# Binding the strand face of YjbR

A tryptophan on a strand of YjbR, a protein from Bacillales, marked the site studied here, among nonpolar and charged neighbours.

Target sequence: MGHQQITSKEGLALVEKVRKLAMRLPEVAEQVDAFGHISFRVNDKPFVMMGEGREDGPTLSIKTLPTTQEYLLAQEHFYKTPYIGQHAWVSIVGENVTDWKAIESYLIEGYLRSAPKRLAKLVQAT

Starting minibinder, 63 residues: NEEEEEREEIVKILLEVIKYYGPDNVDPALDMLFFMEDDDFSTEFIEELKKILRKRKKAIEAQ

The predicted pose of the binder on its target:
Amino acid sequence: MGHQQITSKEGLALVEKVRKLAMRLPEVAEQVDAFGHISFRVNDKPFVMMGEGREDGPTLSIKTLPTTQEYLLAQEHFYKTPYIGQHAWVSIVGENVTDWKAIESYLIEGYLRSAPKRLAKLVQAT
Amino acid sequence: NEEEEEREEIVKILLEVIKYYGPDNVDPALDMLFFMEDDDFSTEFIEELKKILRKRKKAIEAQ
Repeated sequence: MGHQQITSKEGLALVEKVRKLAMRLPEVAEQVDAFGHISFRVNDKPFVMMGEGREDGPTLSIKTLPTTQEYLLAQEHFYKTPYIGQHAWVSIVGENVTDWKAIESYLIEGYLRSAPKRLAKLVQAT
Repeated sequence: NEEEEEREEIVKILLEVIKYYGPDNVDPALDMLFFMEDDDFSTEFIEELKKILRKRKKAIEAQ
């Protein structure tokens, strides 16, 4: 895998922004995976993955619905996540993230897809 | 068929991970399975692969 642990100042700042959004959702756990990536998981299922590449810098990857993935891939800055993009993951380089309101909506979508029904109903009721 | 093609692609990716990280380090393959999991016909197949790798991991740790 070309991406590794996030160590840069801009990467750690990106993680903090994503962490604040992800941790607003119930029972989200932050975990470093075997590749050195930071992932946010619910019921042990990842819906966000973050790493840092030498050439592209810090990167945000989100698990989406297949229809949302299709929409995002038509945008300029989103691309299929290597190896796992066929499983509805999309990626964006951190410097290209400009619409945090949209990012939050995609994070919530990934969460709802990954969460057990009890938690999904709780989030949707609030 | 589409189901068989998806299973073959999952196995292909896992074998690449295992080749790169070695057959006795199962954690990268397990994490890859968590990333590849969908809500469709692949879910049961992915869960079976996770069980196999977890059993392998326990066997390795018992040595």

All structures and changes in binding were computed, and none was checked by experiment. Each trial edited the incumbent, the best design so far. Residues belong to the binder unless marked as the target's.

## Helix 2 and its neighbours

Trial 1 changed Phe34 to Tyr, Phe35 to Lys and Asp38 to Met. On helix 2, Phe34 had touched target Asp44 and Pro46, and Phe35 had nestled among target Asp33, Phe35, Pro46, Met49, Ile84 and Trp89. Loop residue Asp38 had paired with target Lys63 and Arg113. The edits greatly hurt predicted binding. No reliable pose emerged, though burying a charge and removing salt bridges could both be costly.

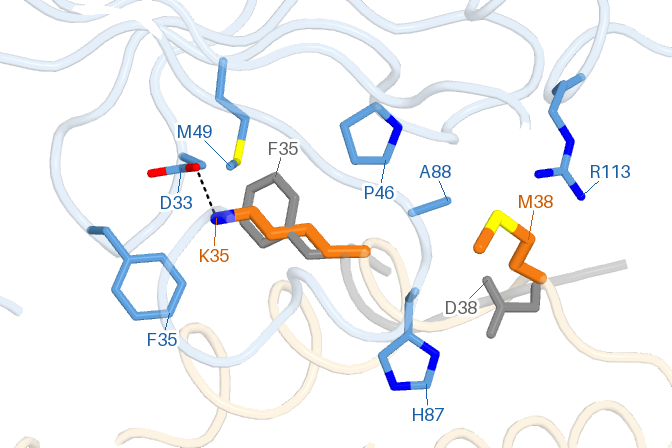
Phe35 to Lys and Asp38 to Met (old gray, new orange) near target Met49, His87 and Arg113 (blue). Dashes in these pictures mark polar contacts in a single prediction; the text follows the consensus of the predictions, so the two can differ.

Trial 2 changed Tyr21 to Trp on helix 1 and Met32 to Val on helix 2. Both had rested against target Phe35. Predicted binding was severely impaired, and the binder's placement was too uncertain to show why.

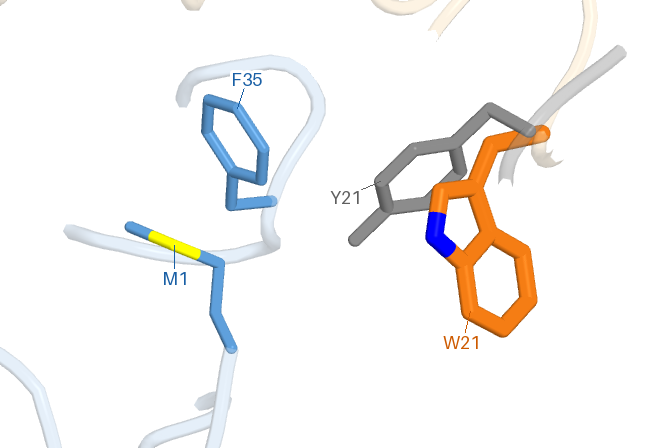
Tyr21 to Trp, overlaid on the earlier pose, beside target Met1 and Phe35.

Trial 3 changed Phe34 to Asn and Phe35 to Val, replacing both rings beside target Pro46. Predicted affinity fell. Asn34 lost target Asp44, and Val35 no longer reached target Asp33 or Phe35, suggesting an underfilled pocket.

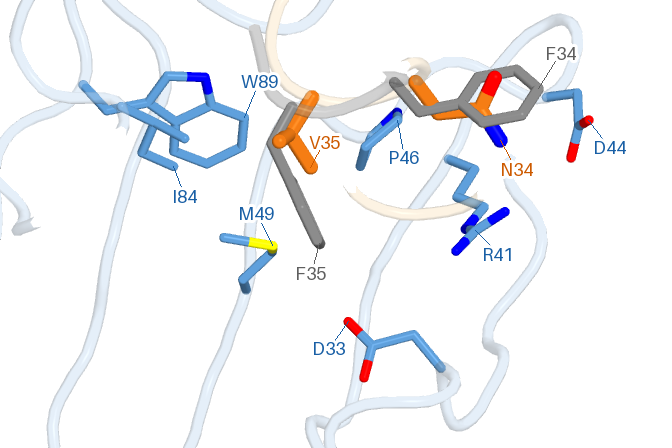
Phe34 to Asn and Phe35 to Val near target Asp44, Pro46 and Trp89.

Trial 4 changed Val17 to Ile, at a helix 1 position without steady contact, and the pocket's Phe35 to Tyr. Predicted affinity rose, and both edits were carried forward. Ile17 reached target Met1 and Phe35. Tyr35 kept most of the ring's packing and hydrogen-bonded to target Asp33 and Ser39, so its hydroxyl probably suited the pocket's polar edge. Either edit could have contributed.

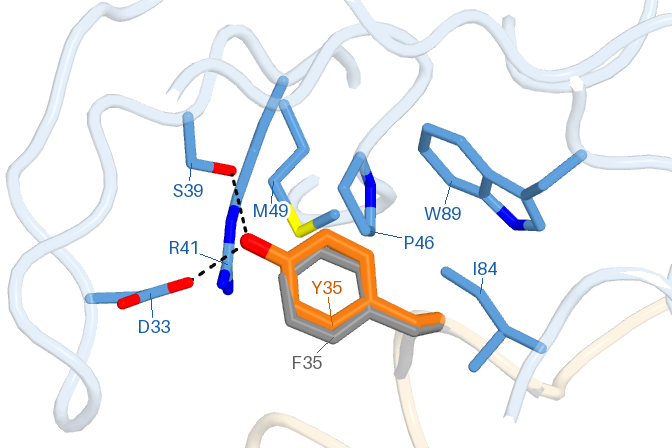
Phe35 to Tyr among target Asp33, Ser39, Met49 and Trp89.

## The acidic patch and loop

Trial 5 changed Asp31 to Ile and Glu37 to Trp. Asp31, on helix 2, had formed a salt bridge with target Arg41 and a hydrogen bond to the backbone of target Ala34, while Glu37's backbone had bonded to target Lys63. The modelled complex showed greatly impaired binding and no dependable pose. Isoleucine's inability to make those polar contacts may have mattered.

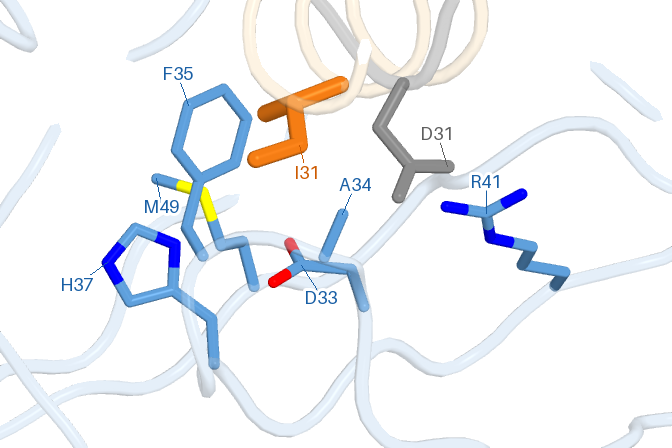
Asp31 to Ile, overlaid on the earlier pose, near target Asp33, Ala34 and Arg41.

Trial 6 changed Asp27 to Asn, Asp31 to Pro and Asp38 to Glu. These had respectively grazed target Ala34, paired with target Arg41 and hydrogen-bonded to target His87. The interface was predicted to be far less stable. Its geometry was unresolved, but proline could have both removed a salt bridge and distorted helix 2.

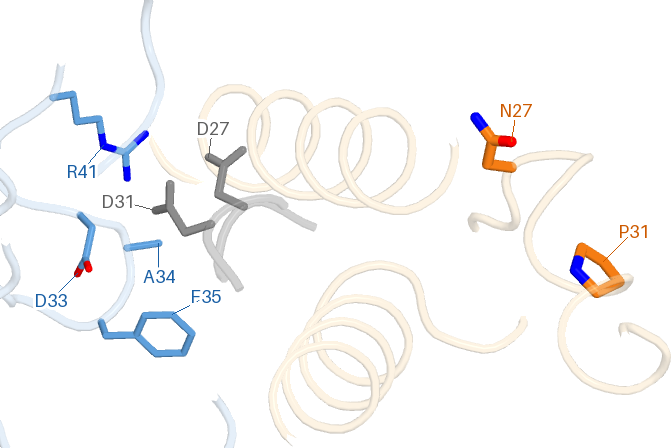
Asp27 to Asn and Asp31 to Pro, overlaid on the earlier pose, near target Ala34 and Arg41.

## Helix 1 and the target's loops

Trial 7 changed Glu16 to Lys, Ile17 to Thr and Asp38 to Thr. Glu16 had brushed target Tyr83, Ile17 had lain against target Met1 and Phe35, and Asp38 had bonded to target His87. The edits hurt predicted binding. Thr17 only skimmed its partners, and Thr38 touched the histidine without a hydrogen bond. These losses perhaps outweighed a salt bridge gained between Asp39 and target Arg113.

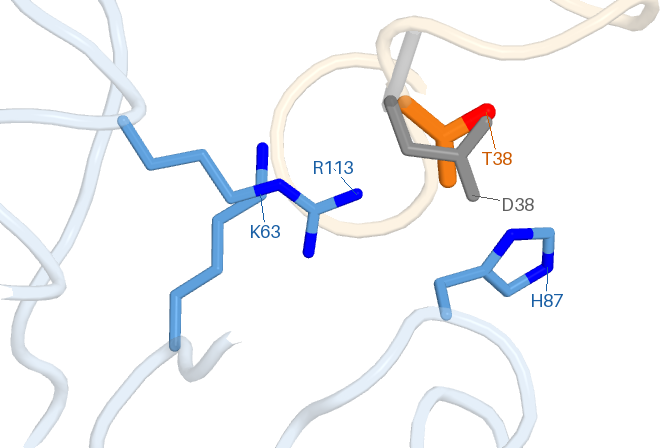
Asp38 to Thr near target Lys63, His87 and Arg113.

Trial 8 changed Ile13 to Tyr, Ile17 to Leu and Met32 to Glu. Between them, the old residues had covered target Met1, Phe35 and Tyr83. Predicted binding was sharply impaired. No trustworthy pose remained, although glutamate's charge would plausibly sit poorly against two aromatic rings.

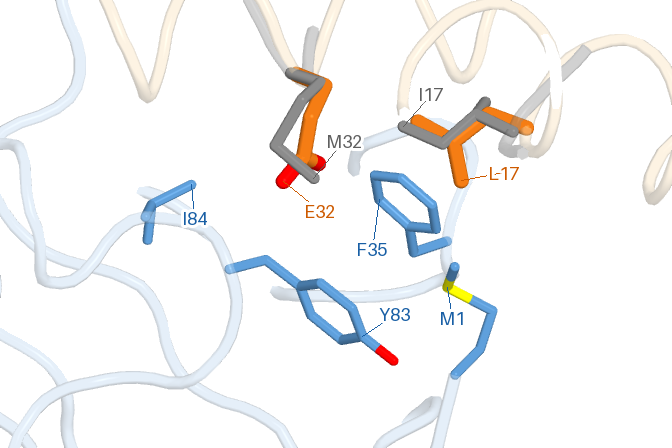
Ile17 to Leu and Met32 to Glu near target Met1, Phe35 and Tyr83.

## The pocket and its rim

Trial 9 changed Phe34 to Asp, along with Ser42 to Asn and Glu47 to Lys on helix 3. Phe34 had touched target Pro46, Ser42 had grazed target His87, and Glu47 had lacked a steady partner. Predicted affinity rose, and all three edits joined the incumbent. Asp34 stayed against target Pro46 and added a salt bridge to target Arg41. That was the likeliest benefit, since neither Asn42 nor Lys47 made steady contact, but it was not tested alone.

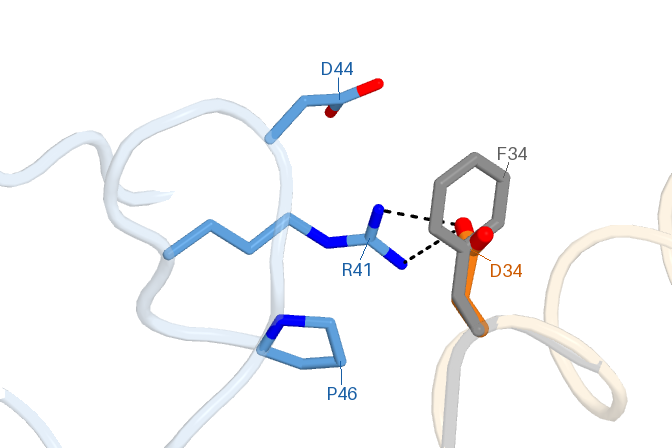
Phe34 to Asp near target Arg41, Asp44 and Pro46.

Trial 10 changed Ile13 to Tyr and Asp31 to Ile. Ile13 had touched target Tyr83, and Asp31 had paired with target Arg41 while close to the like charge of target Asp33. Predicted affinity fell far below the incumbent's. Tyr13 kept its partner, but Ile31 made no polar contacts. Ile17 also lost target Phe35, and Tyr35 its bond to target Ser39. Relieving the repulsion apparently did not repay these losses.

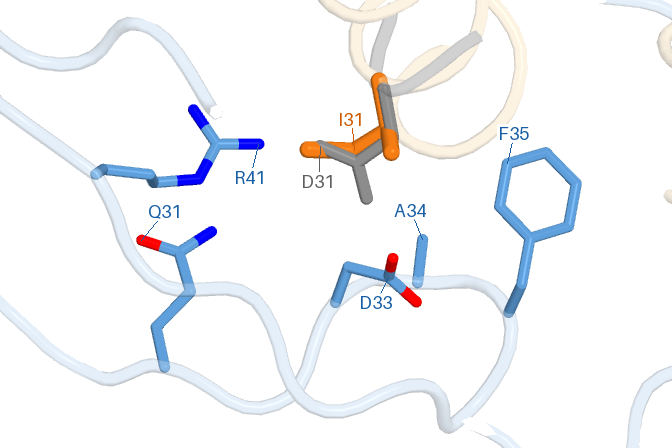
Asp31 to Ile near target Asp33, Phe35 and Arg41.

Trial 11 changed Glu9 to Asp and Tyr35 to Phe. Glu9 had only brushed target Gln86, whereas Tyr35 had bonded to target Asp33 and Ser39. The modelled complex showed impaired binding. Asp9 kept its faint contact and the ring stayed in the pocket, but both hydrogen bonds vanished, supporting a role for the hydroxyl.

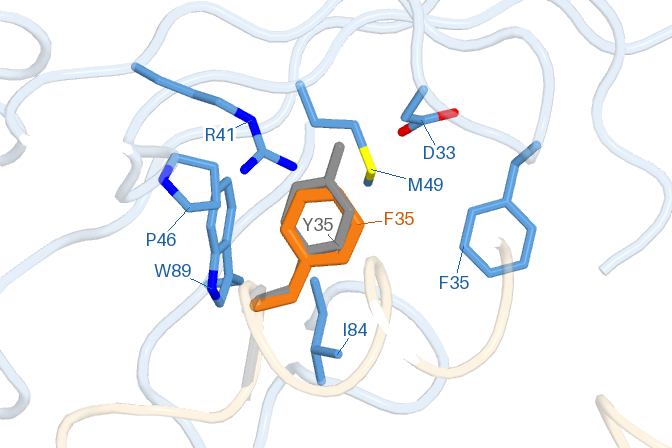
Tyr35 to Phe among target Asp33, Met49, Ile84 and Trp89.

Trial 12 changed Met32 to Val and Asp34 to Val. Met32 had spanned target Phe35 and Tyr83, and Asp34 had paired with target Arg41. The interface was predicted to be less stable. Val32 fell short of target Tyr83, and target Arg41 lost its salt bridges to both positions 31 and 34. Lost reach, lost charge or both could explain the result.

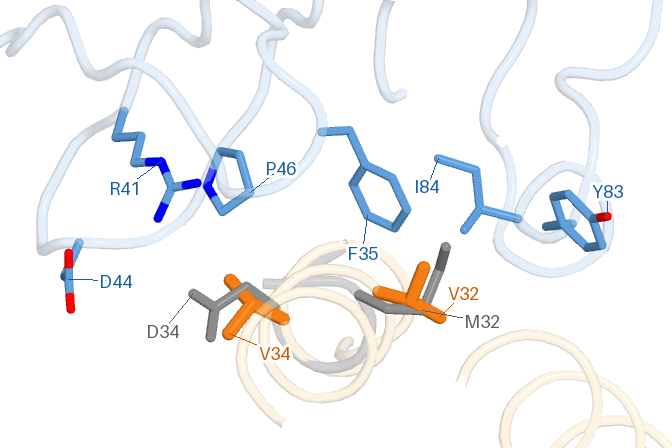
Met32 to Val and Asp34 to Val near target Phe35, Arg41 and Tyr83.

Trial 13 changed Glu6 to His and Asp31 to Met. Glu6 had leaned on target His87, and Asp31 had held target Ala34 and Arg41. The edits badly hurt predicted binding. His6 made no steady contact, while Met31 touched target Asp33 and Ala34 without polar bonds. Packing again seemed a poor substitute for the carboxylate.

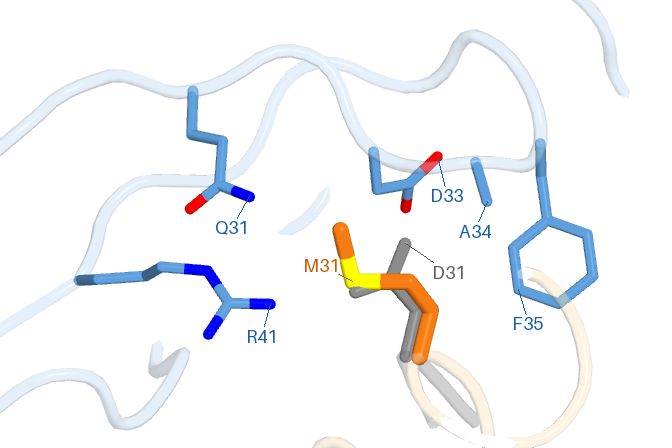
Asp31 to Met near target Asp33, Ala34 and Arg41.

Trial 14 changed Glu16 to Lys, Asp34 to Leu and Asp39 to Pro. Glu16 had skimmed target Met1 and Tyr83, Asp34 had engaged target Arg41 and Pro46, and Asp39 had grazed target Arg113. Predicted binding was greatly impaired. The binder shifted, and none of the new residues made steady contact. Losing the Asp34 salt bridge or stiffening the loop may have displaced it.

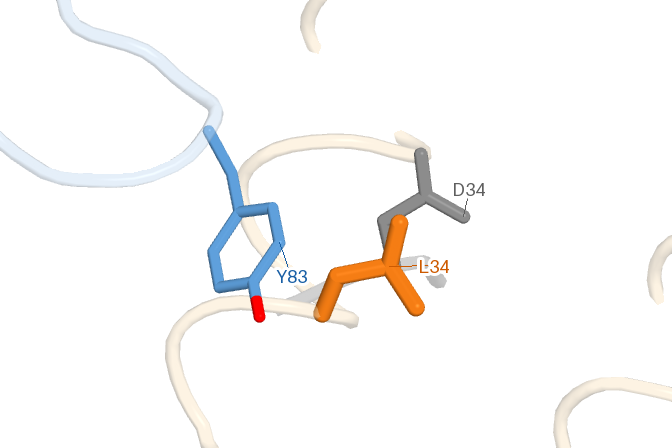
Asp34 to Leu, with the old binder overlaid on the new pose and target Tyr83 drawn.

Trial 15 changed Ile13 to Gln, Tyr35 to Arg and Glu37 to Asp. These had respectively touched target Tyr83, filled the pocket and made a backbone bond to target Lys63. Predicted affinity fell. Gln13 bonded to the backbone of target Tyr83, Arg35 paired with target Asp33, and Asp37 with target Lys45. However, Arg35 missed target Pro46 and Asp31 lost its salt bridge, so the new polar contacts probably displaced more useful ones.

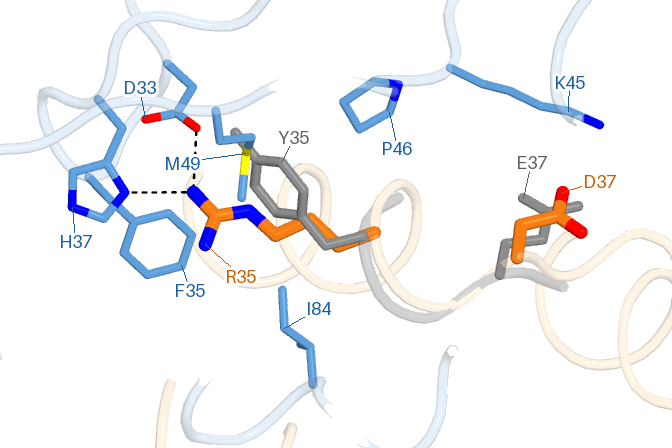
Tyr35 to Arg and Glu37 to Asp near target Asp33, His37 and Lys45.

Trial 16 changed the pocket's Tyr35 to Val and the loop's Asp38 to Thr. In this incumbent, Asp38 had paired with target Lys63 and Arg113. Predicted affinity fell steeply. Val35 lost target Asp33, Ser39 and Pro46, and Thr38 made neither salt bridge. Asp40 picked up target Arg113, apparently too little compensation.

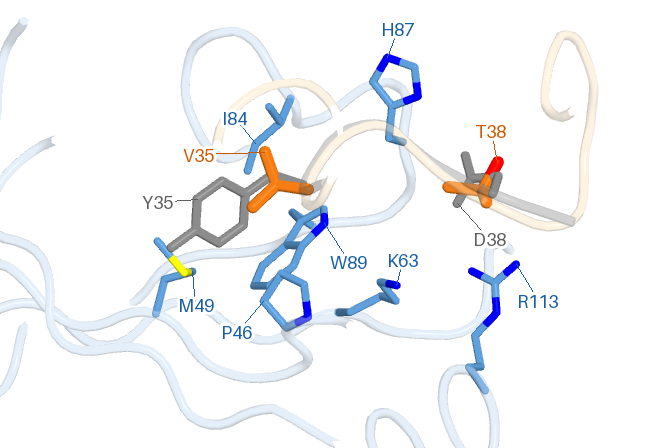
Tyr35 to Val and Asp38 to Thr near target Lys63, Trp89 and Arg113.

## The target's N-terminus

Trial 17 changed Tyr20 to Glu on helix 1 and Phe41 to Glu in the loop. Tyr20 had rested on target Gly2, while Phe41 had lacked steady contact. The interface was predicted to be about as stable as before, and the incumbent stayed. Glu20 brushed target Met1, Glu41 found no partner, and Tyr35 lost its bond to target Ser39, suggesting that this bond alone was dispensable.

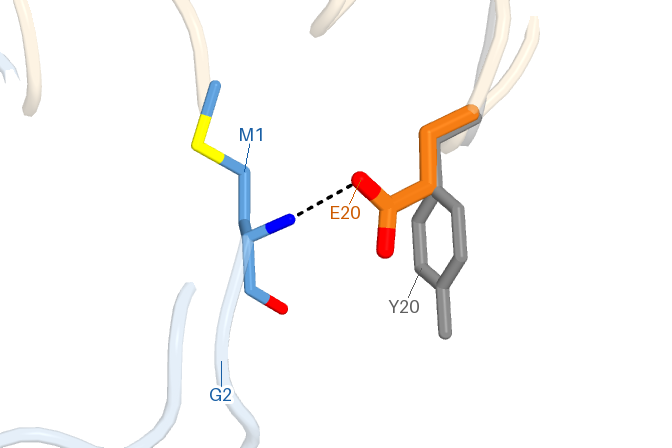
Tyr20 to Glu beside target Met1 and Gly2.

Trial 18 changed Val11 to Leu, Tyr20 to Glu and Ala59 to Glu. Only Tyr20 had steadily touched the target, at its Gly2. The edits neither helped nor hurt predicted binding appreciably and were not kept. Leu11 and Glu59 made no steady contact. Glu20 lay against target Met1 and bonded to its backbone, perhaps an even trade.

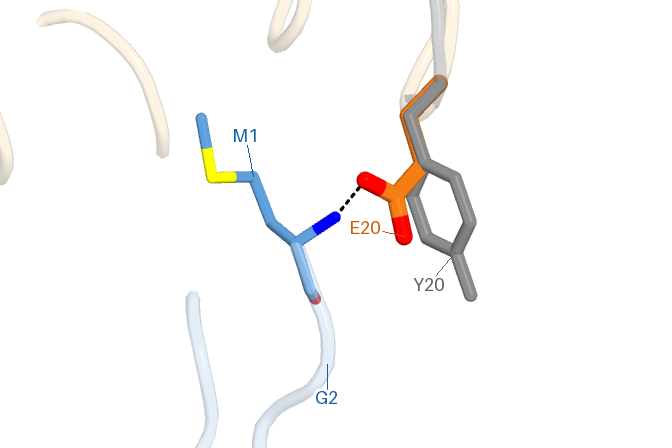
Tyr20 to Glu with target Met1 and Gly2.

## The whole interface

The best design came from trial 9 and carried Val17 to Ile, Phe34 to Asp, Phe35 to Tyr, Ser42 to Asn and Glu47 to Lys. It was predicted to bind far better than the start, through a confidently modelled interface.

Final sequence: NEEEEEREEIVKILLEIIKYYGPDNVDPALDMLDYMEDDDFNTEFIKELKKILRKRKKAIEAQ

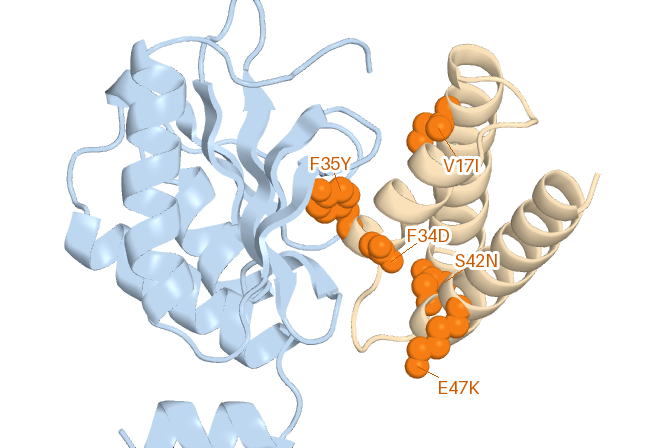
The final complex, with the target pale blue, the binder pale orange and side chains changed from the start as orange spheres.

The predictions favored tyrosine at position 35, with its ring against target Pro46, Met49, Ile84 and Trp89 and its hydroxyl reaching target Asp33 and Ser39. Around it they favored aspartates at 31 and 34 for target Arg41, and at 38 for target Lys63 and Arg113. Ile13, Ile17, Tyr21 and Met32 supplied nonpolar cover for target Met1, Phe35 and Tyr83, while position 20 tolerated glutamate. Although edits always came in groups, the predictions argued against small or positive residues at 35, nonpolar replacements for the three aspartates, and shorter or more polar side chains at 17 and 32.